Engineer: The target is acylphosphatase from Collinsella, with this sequence: MGIFERMMEHARQFERESGIPEEDVERSGRISPCEAELISKLSSTEGAVRLALLFSGSVQGVGFRWTNQELARDRNLTGWVRNLPDGTVDMETQGAAKSVAAHLERLHAYYRRFGSRIWLESFDELPRVEGESDFEVRF

The starting minibinder is: DKLEKLEEKMEEELEKMRRHPVPRTVYRRTRRRVRRFFRRARRVQRRYGVLSDDLLRDIEQHVMNIIILGMAEALRAAR

Backbone model:
């Protein structure tokens, strides 16, 4: 099957699978206990935060850095993302706590459709920085 | 130039999409997103030199995802 035909079949699968019950997305949509803790913290946080995040799972070779950049820009989050040699991805993100939580939710929704598991291994809160205006892909 | 070859490959896939019965606006938006992304990728190449095969595969998958989402939008519009 050629590349065009594989892409079209994937698109048809998206349209067939819209409305999938959340229980049926268990393997591709589950969040780590670490991420559950982060979401709880973000829900009770007013204003902006800066976070260091470490992701594992199917996070390299799937456009993860570029997707993070696009989604972050849509929510006025700043920071950066990069691939690490051990197959993980680290990033720093700064912005409204609610926007960070929404970013994570959107990221999982996006990769659930492609069958990629995104697993947050750790997070740390960092001092906020001034004058940062973009979300960059680092190499 | 591996990035140039990848861009040519993706333009061929966009041409196939254009020839399918998709809304003209969906095709144009998809093409615009792909081309904008390659402009960003060229900036990265200029800054860091030759792109690794790993990074090129990541770029390829990202562009394919843009196209897949455009195709899905076209299918929704046809319902």
């Amino acid at each position: 099957m050629g590349i065009f035909e594989r892409m079209m079949e994937h698109a048809r699968q998206f349209e067939r699978e819209s409305g999938i019950p959340e229980e049926d997305v268990e393997r591709s949509g589950r969040i780590s206990p670490c991420e559950a803790e982060l979401i709880s913290k973000l829900s009770s946080t007013e204003g902006a935060v800066r976070l260091a995040l470490l992701f594992s799972g199917s996070v390299q070779g799937v456009g993860f850095r570029w997707t993070n950049q696009e989604l972050a820009r849509d929510r006025n989050l700043t920071g950066w993302v990069r691939n690490l040699p051990d197959g993980t991805v680290d990033m720093e993100t700064q912005g409204a706590a609610k926007s960070v939580a929404a970013h994570l939710e959107r990221l999982h929704a996006y990769y659930r459709r492609f069958g990629s598991r995104i697993w947050l291994e750790s997070f740390d809160e960092l001092p906020r920085v001034e004058g940062e205006s973009d979300f960059e892909v680092r190499f | 130039d591996k990035l140039e070859k990848l861009e040519e490959k993706m333009e061929e896939e966009l041409e196939k999409m254009r020839r399918h019965p998709v809304p003209r606006t969906v095709y144009r938006r998809t093409r615009r997103r792909v081309r904008r992304f390659f402009r960003r990728a060229r900036r990265v190449q200029r800054r860091y030199g030759v792109l690794s095969d790993d990074l090129l595969r990541d770029i390829e998958q990202h562009v394919m995802n843009i196209i897949i989402l455009g195709m899905a939008e076209a299918l929704r519009a046809a319902r």

Analyst: All structures and binding effects here are computed predictions, not experimental findings.

Engineer: Met10, in the binder's first helix, only grazes target Ile3, while Val44, in the second, rests against target Trp66 and Phe139. Tell me if Met10Phe with Val44Ile compromises binding.

Analyst: No, predicted binding is intact, at about the same level. Phe10 sits more fully against Ile3, Ile44 keeps both aromatic partners, and binder Arg33 gains a salt bridge to target Glu70. These contacts apparently add little, so the starting design remains the parent sequence.

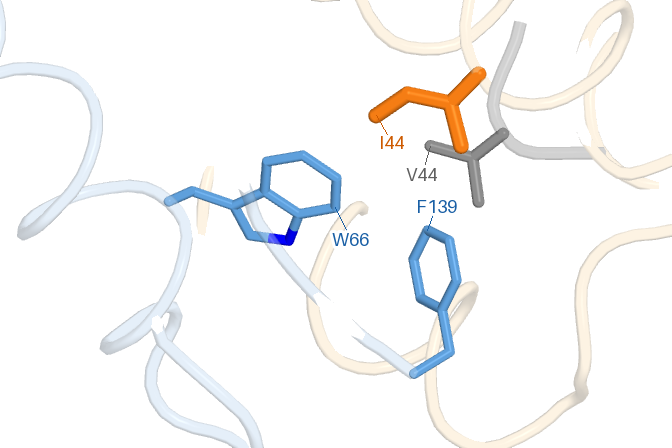
Val44Ile beside target Trp66 and Phe139, with the old side chain gray, the new one orange and target residues blue. Each close-up shows one of several predicted models, with close polar atoms joined by dashes; the text goes by what most predictions agree on, which may be fewer bonds.

Engineer: Leu55, in the binder's third helix, lies against target Trp66 and Phe139. Relative to the parent sequence, would Leu55Asp be expected to raise or lower binding?

Analyst: Raise it, most likely, and by a large predicted margin. Asp55 gives up Trp66 but keeps Phe139 and forms a salt bridge with target Arg65, while binder Leu51 also reaches Phe139. Pairing a carboxylate with that positive charge probably outweighs the lost hydrophobic contact. Leu55Asp joins the parent sequence.

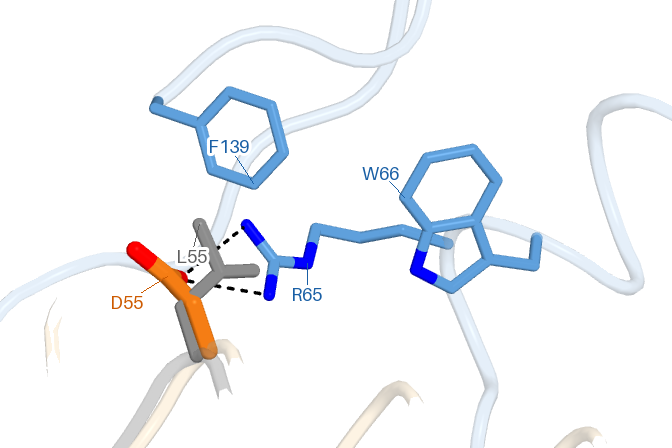
Leu55Asp with target Arg65, Trp66 and Phe139.

Engineer: First-helix Glu13 touches target Ile3, Phe4 and Met7 and hydrogen-bonds to the Phe4 backbone. Third-helix Leu75 meets target Ala11, Arg12 and Glu15. Is binding lost with Glu13Lys plus Leu75Tyr?

Analyst: Yes, predicted binding declines sharply. Lys13 loses the hydrogen bond and only brushes Ile3 and Met7, Tyr75 retains just Arg12, and binder Ile68 loses much of its packing. The grip on the target's N-terminal helix seems to loosen, though either mutation could be responsible.

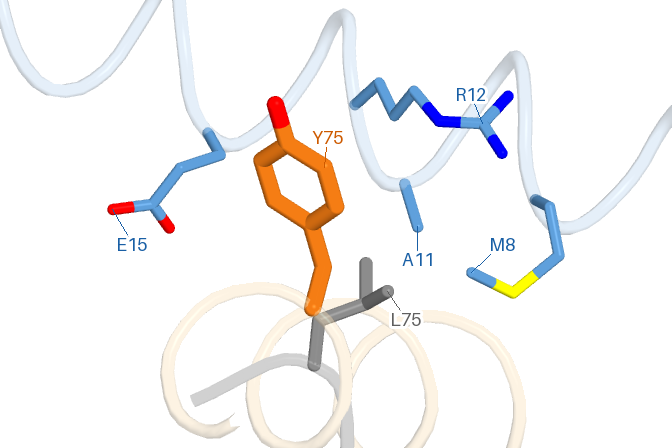
Leu75Tyr with target Met8, Ala11, Arg12 and Glu15.

Engineer: I'm thinking about Asp55Arg for the binder, replacing the aspartate that pairs with target Arg65 and touches Phe139. Worth it?

Analyst: Probably not; binding is predicted to fall steeply, and the mutant cannot be placed reliably on the target. The likely cause is that attraction to Arg65 becomes repulsion. Asp55 stays.

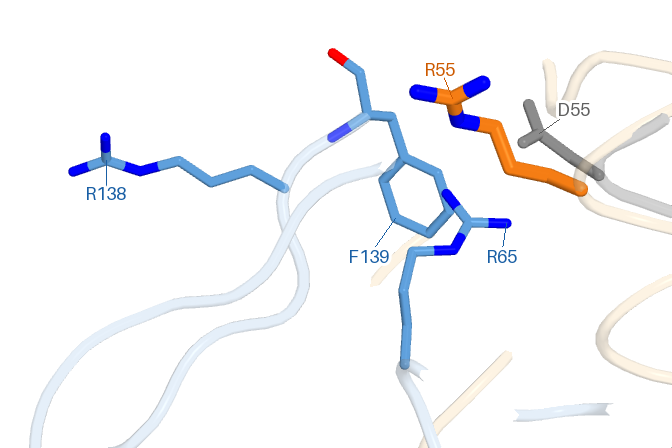
Asp55Arg with target Arg65, Arg138 and Phe139.

Engineer: Phe37, in the binder's second helix, leans on target Trp66. Does Phe37Trp bring about stronger binding than the parent sequence has?

Analyst: No, modelled binding weakens greatly. Trp37 touches both Trp66 and target Glu70, but binder Val44 loses its contact with Trp66. The larger ring may disturb the fit around that tryptophan.

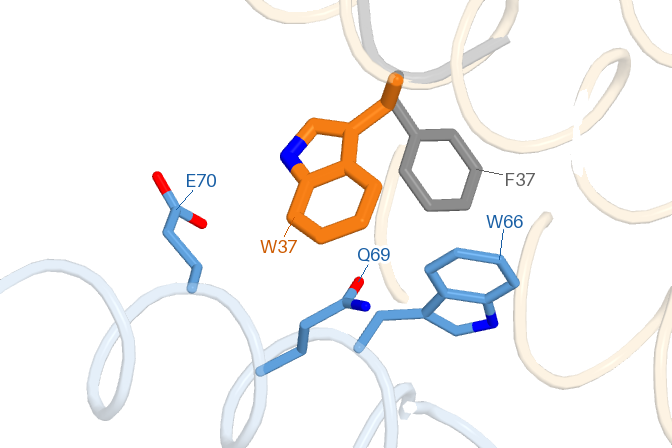
Phe37Trp with target Trp66, Gln69 and Glu70.

Engineer: Binder Val44 sits against target Trp66 and Phe139. Tell me if Val44Ile alone compromises binding.

Analyst: No, binding is predicted to stay about level. Ile44 keeps the same partners, so there seems to be room for an extra carbon but no reward for it. The parent sequence keeps valine.

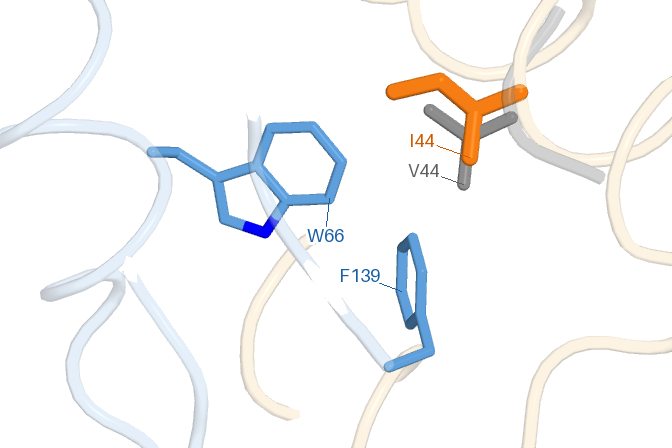
Val44Ile with target Trp66 and Phe139.

Engineer: First-helix Lys16 lies along target Phe4. Arg79, at the binder's tail, makes a salt bridge with target Glu15 and hydrogen-bonds to its backbone. Would Lys16Phe with Arg79His raise or lower binding?

Analyst: Lower it, according to the prediction. Phe16 still meets Phe4, but His79 hardly reaches Glu15, and binder Arg76 also loses its salt bridge there. Lost charge pairing is a plausible cause, although the two mutations aren't separated.

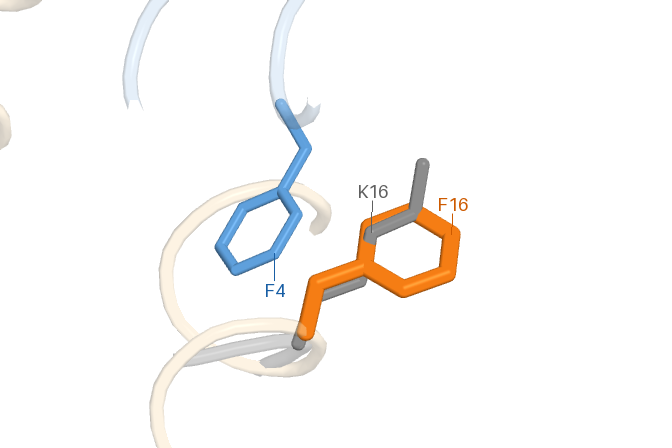
Lys16Phe with target Phe4.

Engineer: Ala72, in the binder's third helix, nestles against target Ala11 and Phe14. Is binding lost with Ala72Val?

Analyst: No, it's predicted to be preserved. Val72 keeps both contacts and extends to target Glu15. The site appears to accept a little more bulk without benefit, so alanine stays.

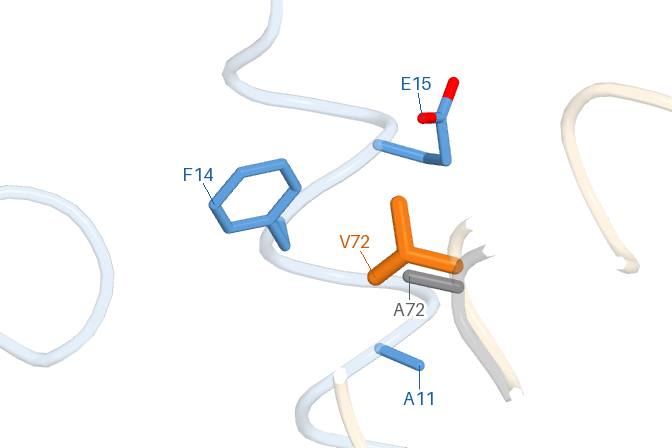
Ala72Val with target Ala11, Phe14 and Glu15.

Engineer: I'm thinking about Glu13Ser, where the binder's glutamate hydrogen-bonds to the target Phe4 backbone and touches Ile3, Phe4 and Met7. Worth it?

Analyst: Probably not; a large fall in binding is predicted, with no dependable bound arrangement. Carboxylates suit the exposed backbone amides at the start of a helix, and serine is probably too short to take over that role.

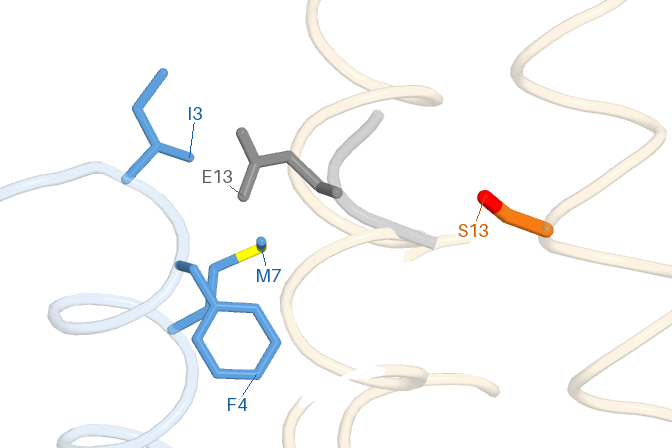
Glu13Ser laid onto the parent sequence's pose, with target Ile3, Phe4 and Met7.

Engineer: Asn65, midway along the binder's third helix, contacts target Phe114. Does Asn65Ser give stronger binding?

Analyst: No, computed binding is much weaker. Ser65 keeps Phe114 and even adds a hydrogen bond to target Tyr110, so the contacts don't explain the loss.

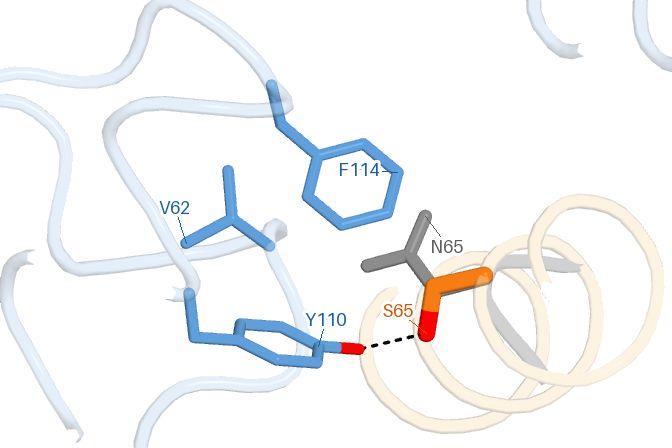
Asn65Ser with target Val62, Tyr110 and Phe114.

Engineer: Binder Asp55 engages target Arg65 and Phe139, and binder Asn65 meets target Phe114. Tell me if Asp55Phe with Asn65Phe compromises binding.

Analyst: Yes, predicted binding is severely compromised, and the mutant's position on the target is uncertain. Phenylalanine cannot make the salt bridge at 55 and may crowd the interface at 65, but the blame can't be apportioned.

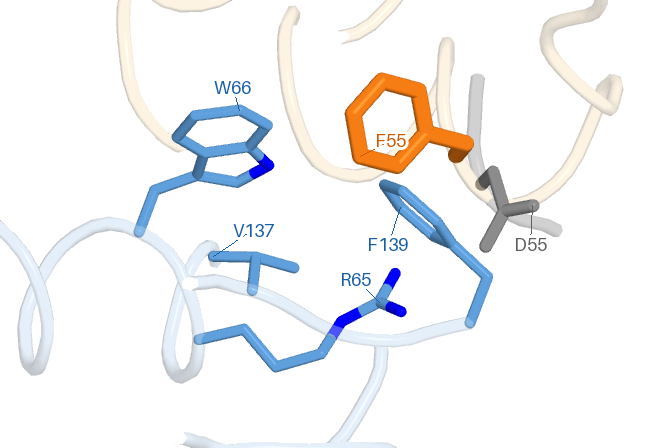
Asp55Phe with target Arg65, Trp66, Val137 and Phe139.

Engineer: Would Asn65Thr alone, at that same contact with target Phe114, be expected to raise or lower binding?

Analyst: Lower it, most likely by a lot. No trustworthy complex is predicted, so there are no contacts to interpret. Threonine is polar and similar in size to asparagine, which suggests those properties aren't enough.

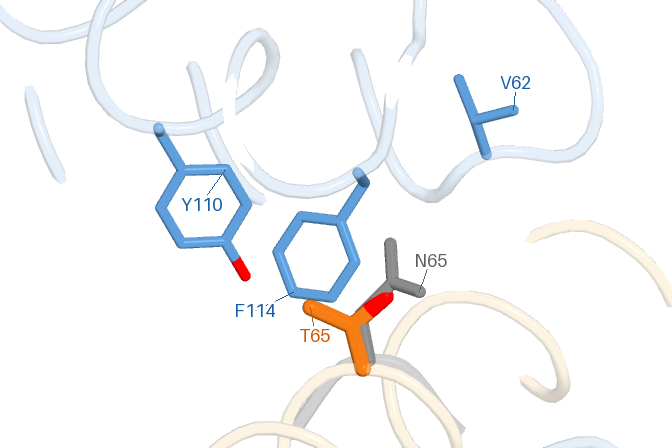
Asn65Thr with target Val62, Tyr110 and Phe114.

Engineer: Is binding lost with Asn65Ile, which puts a hydrophobic side chain beside target Phe114?

Analyst: Yes, modelled binding declines steeply. Ile65 touches target Tyr110 and Phe114, while binder His62 loses its hydrogen bond to target Glu70. Since serine, threonine and isoleucine all fare badly, asparagine's particular shape or amide may matter.

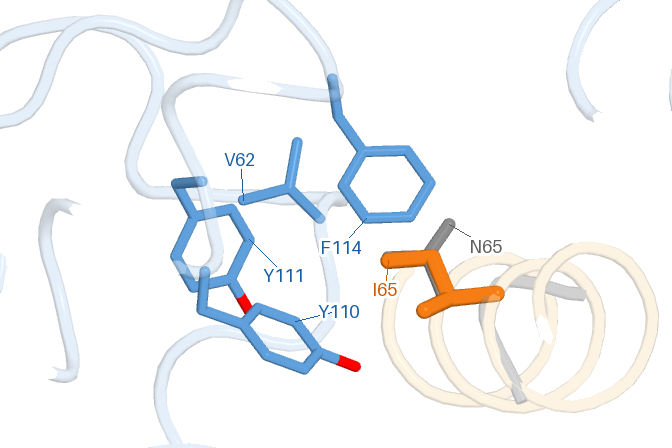
Asn65Ile with target Val62, Tyr110, Tyr111 and Phe114.

Engineer: Third-helix Ile68 sits among target Met7, His10, Ala11 and Phe114. I'm thinking about Ile68Ala for the binder. Worth it?

Analyst: Probably not; binding is predicted to drop heavily, and no convincing docked structure emerges. Alanine would presumably leave a cavity where isoleucine fills a largely hydrophobic pocket.

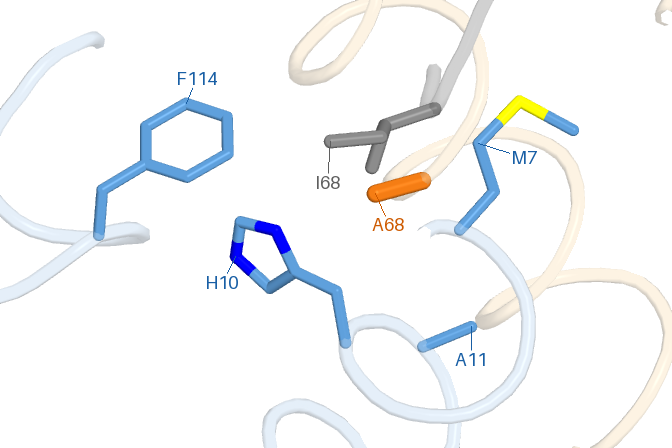
Ile68Ala with target Met7, His10, Ala11 and Phe114.

Engineer: His62, in the binder's third helix, touches target Gly63, Trp66 and Thr67 and hydrogen-bonds to Glu70. Does His62Phe bring about stronger binding?

Analyst: Yes, stronger binding is predicted. Phe62 lies against Trp66 and Thr67 without the hydrogen bond. A nonpolar ring probably suits this surface better, being less costly to withdraw from water. His62Phe joins Leu55Asp in the parent sequence.

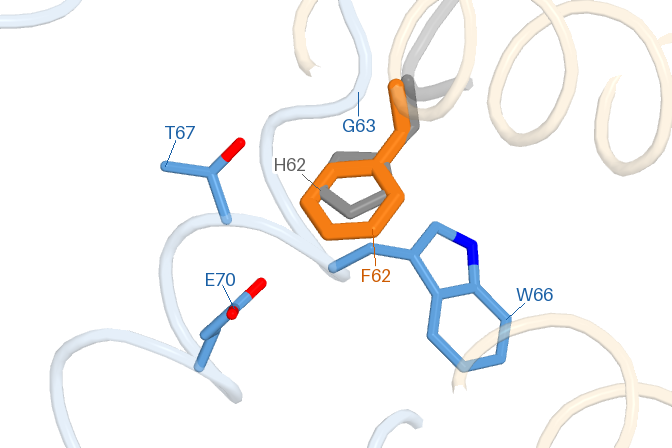
His62Phe with target Gly63, Trp66, Thr67 and Glu70.

Engineer: Binder Phe37 rests on target Trp66, and third-helix Ile67 on target Met7. Tell me if Phe37Tyr with Ile67Ser compromises binding.

Analyst: Yes, badly, in the prediction. Tyr37 hydrogen-bonds to target Glu70, but both it and binder Val44 leave Trp66. Ser67 still touches Met7, though binder Glu13 no longer does. New contacts, including a salt bridge from binder Arg40 to Glu70, apparently can't offset the disturbed packing. Either mutation could be at fault.

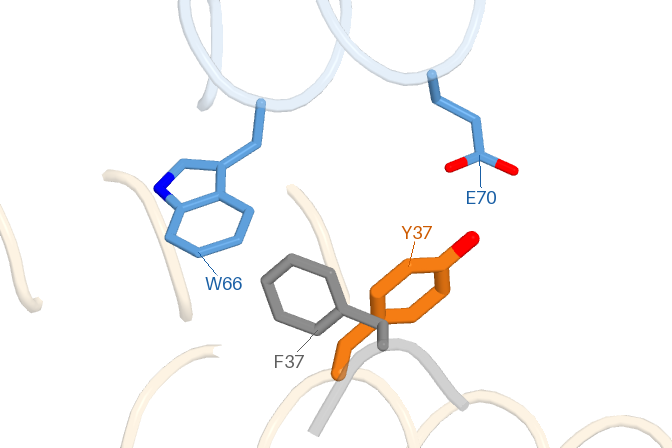
Phe37Tyr with target Trp66 and Glu70.

Engineer: Second-helix Tyr48 contacts target Phe139, and third-helix Met64 contacts target Ile3 and Met7. Relative to the parent sequence, would Tyr48His with Met64Ile raise or lower binding?

Analyst: Raise it, the prediction says. Both new residues keep the old partners, so the contacts don't explain the gain. Isoleucine's lower flexibility might help, but neither mutation can be credited alone. Both enter the parent sequence.

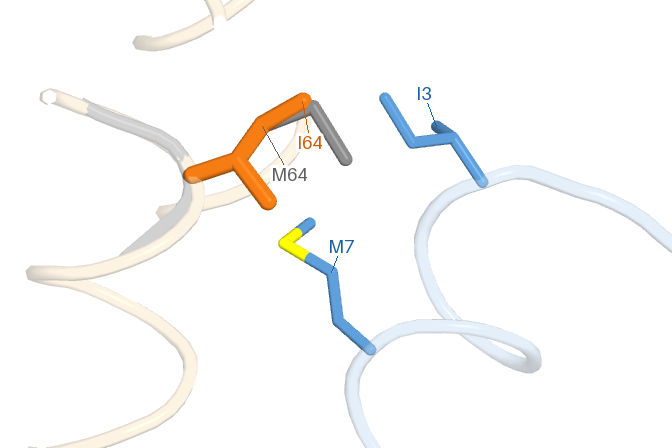
Met64Ile with target Ile3 and Met7.

Engineer: Binder Ala72 still faces target Ala11 and Phe14. Is binding lost with Ala72His?

Analyst: No, computed binding is about the same. His72 keeps those partners and adds hydrogen bonds to target Glu15 and Arg113, while binder Leu75 loses touch with Glu15. The new bonds may merely replace ones made with water. Alanine stays.

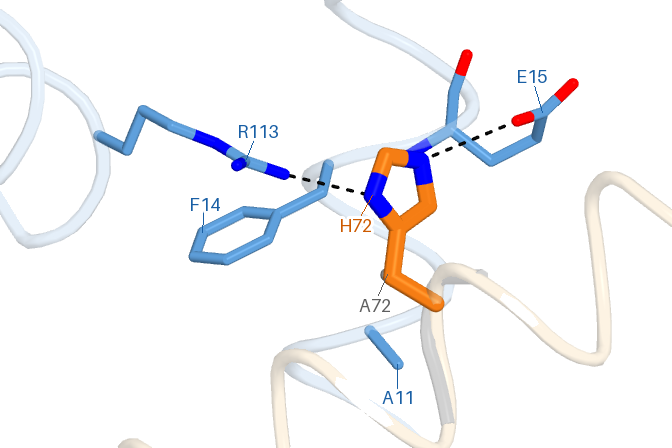
Ala72His with target Ala11, Phe14, Glu15 and Arg113.

Engineer: Binder His48 touches target Phe139, and binder Ile67 touches target Met7. I'm thinking about His48Ala with Ile67Leu. Worth it?

Analyst: Probably not; binding is predicted to fall. Both contacts persist, and binder Asp58 gains a hydrogen bond to the target Gly61 backbone. Alanine may cover less of Phe139, or leucine may fit Met7 less well. Neither is carried forward.

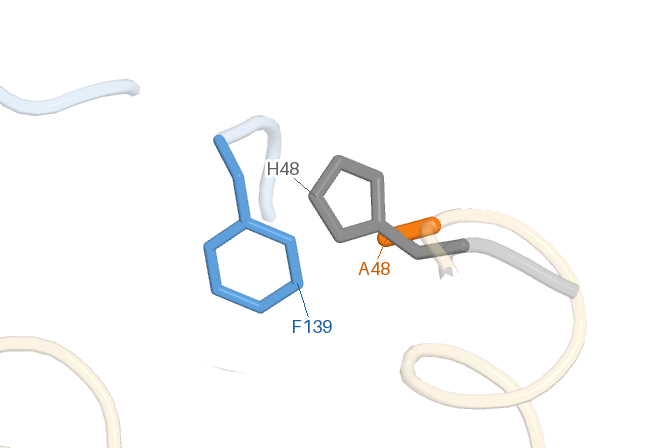
His48Ala with target Phe139.

Engineer: Which design comes out best overall?

Analyst: The one carrying Tyr48His, Leu55Asp, His62Phe and Met64Ile. It is predicted to bind far better than the starting design, with a confidently modelled interface.

Its sequence is: DKLEKLEEKMEEELEKMRRHPVPRTVYRRTRRRVRRFFRRARRVQRRHGVLSDDDLRDIEQFVINIIILGMAEALRAAR

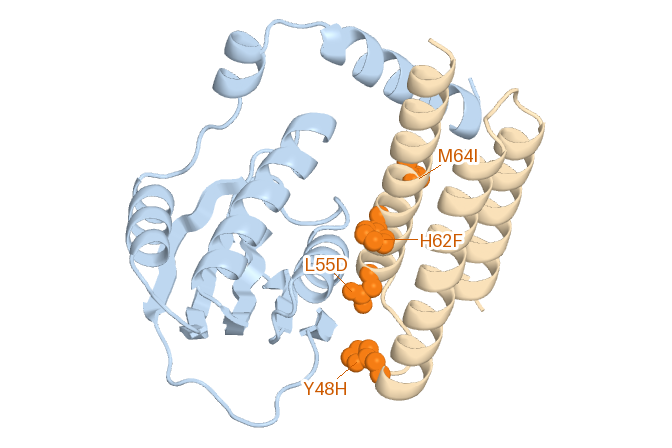
The final complex, with the target pale blue, the binder pale orange and the side chains that differ from the start as orange spheres.

Engineer: What does this target want from a binder?

Analyst: The predictions favor hydrophobic coverage of two patches, each supported by acidic side chains. Around target Trp66 and Phe139, they favor phenylalanine at binder positions 37 and 62, valine or isoleucine at 44, and possibly a ring at 48. Beside these, binder Asp55 joins Asp58 in pairing with target Arg65.

Along the target's N-terminal helix and nearby Phe114, they favor binder Ile68 within a hydrophobic face that includes Ile64, Ile67, Leu69, Met71 and Leu75, though those neighbors aren't tested individually. They also favor keeping binder Glu13 for its backbone hydrogen bond, and Asn65 for reasons that remain unclear. Position 72 is permissive, accepting alanine, valine or histidine.

They argue against a positive charge at binder position 55, tryptophan at 37, shortening 13 or 68, and replacing Asn65. Extra hydrogen bonds are a poor guide here: Ser65 and His72 add them with no predicted benefit, while Phe62 gives one up and improves predicted binding.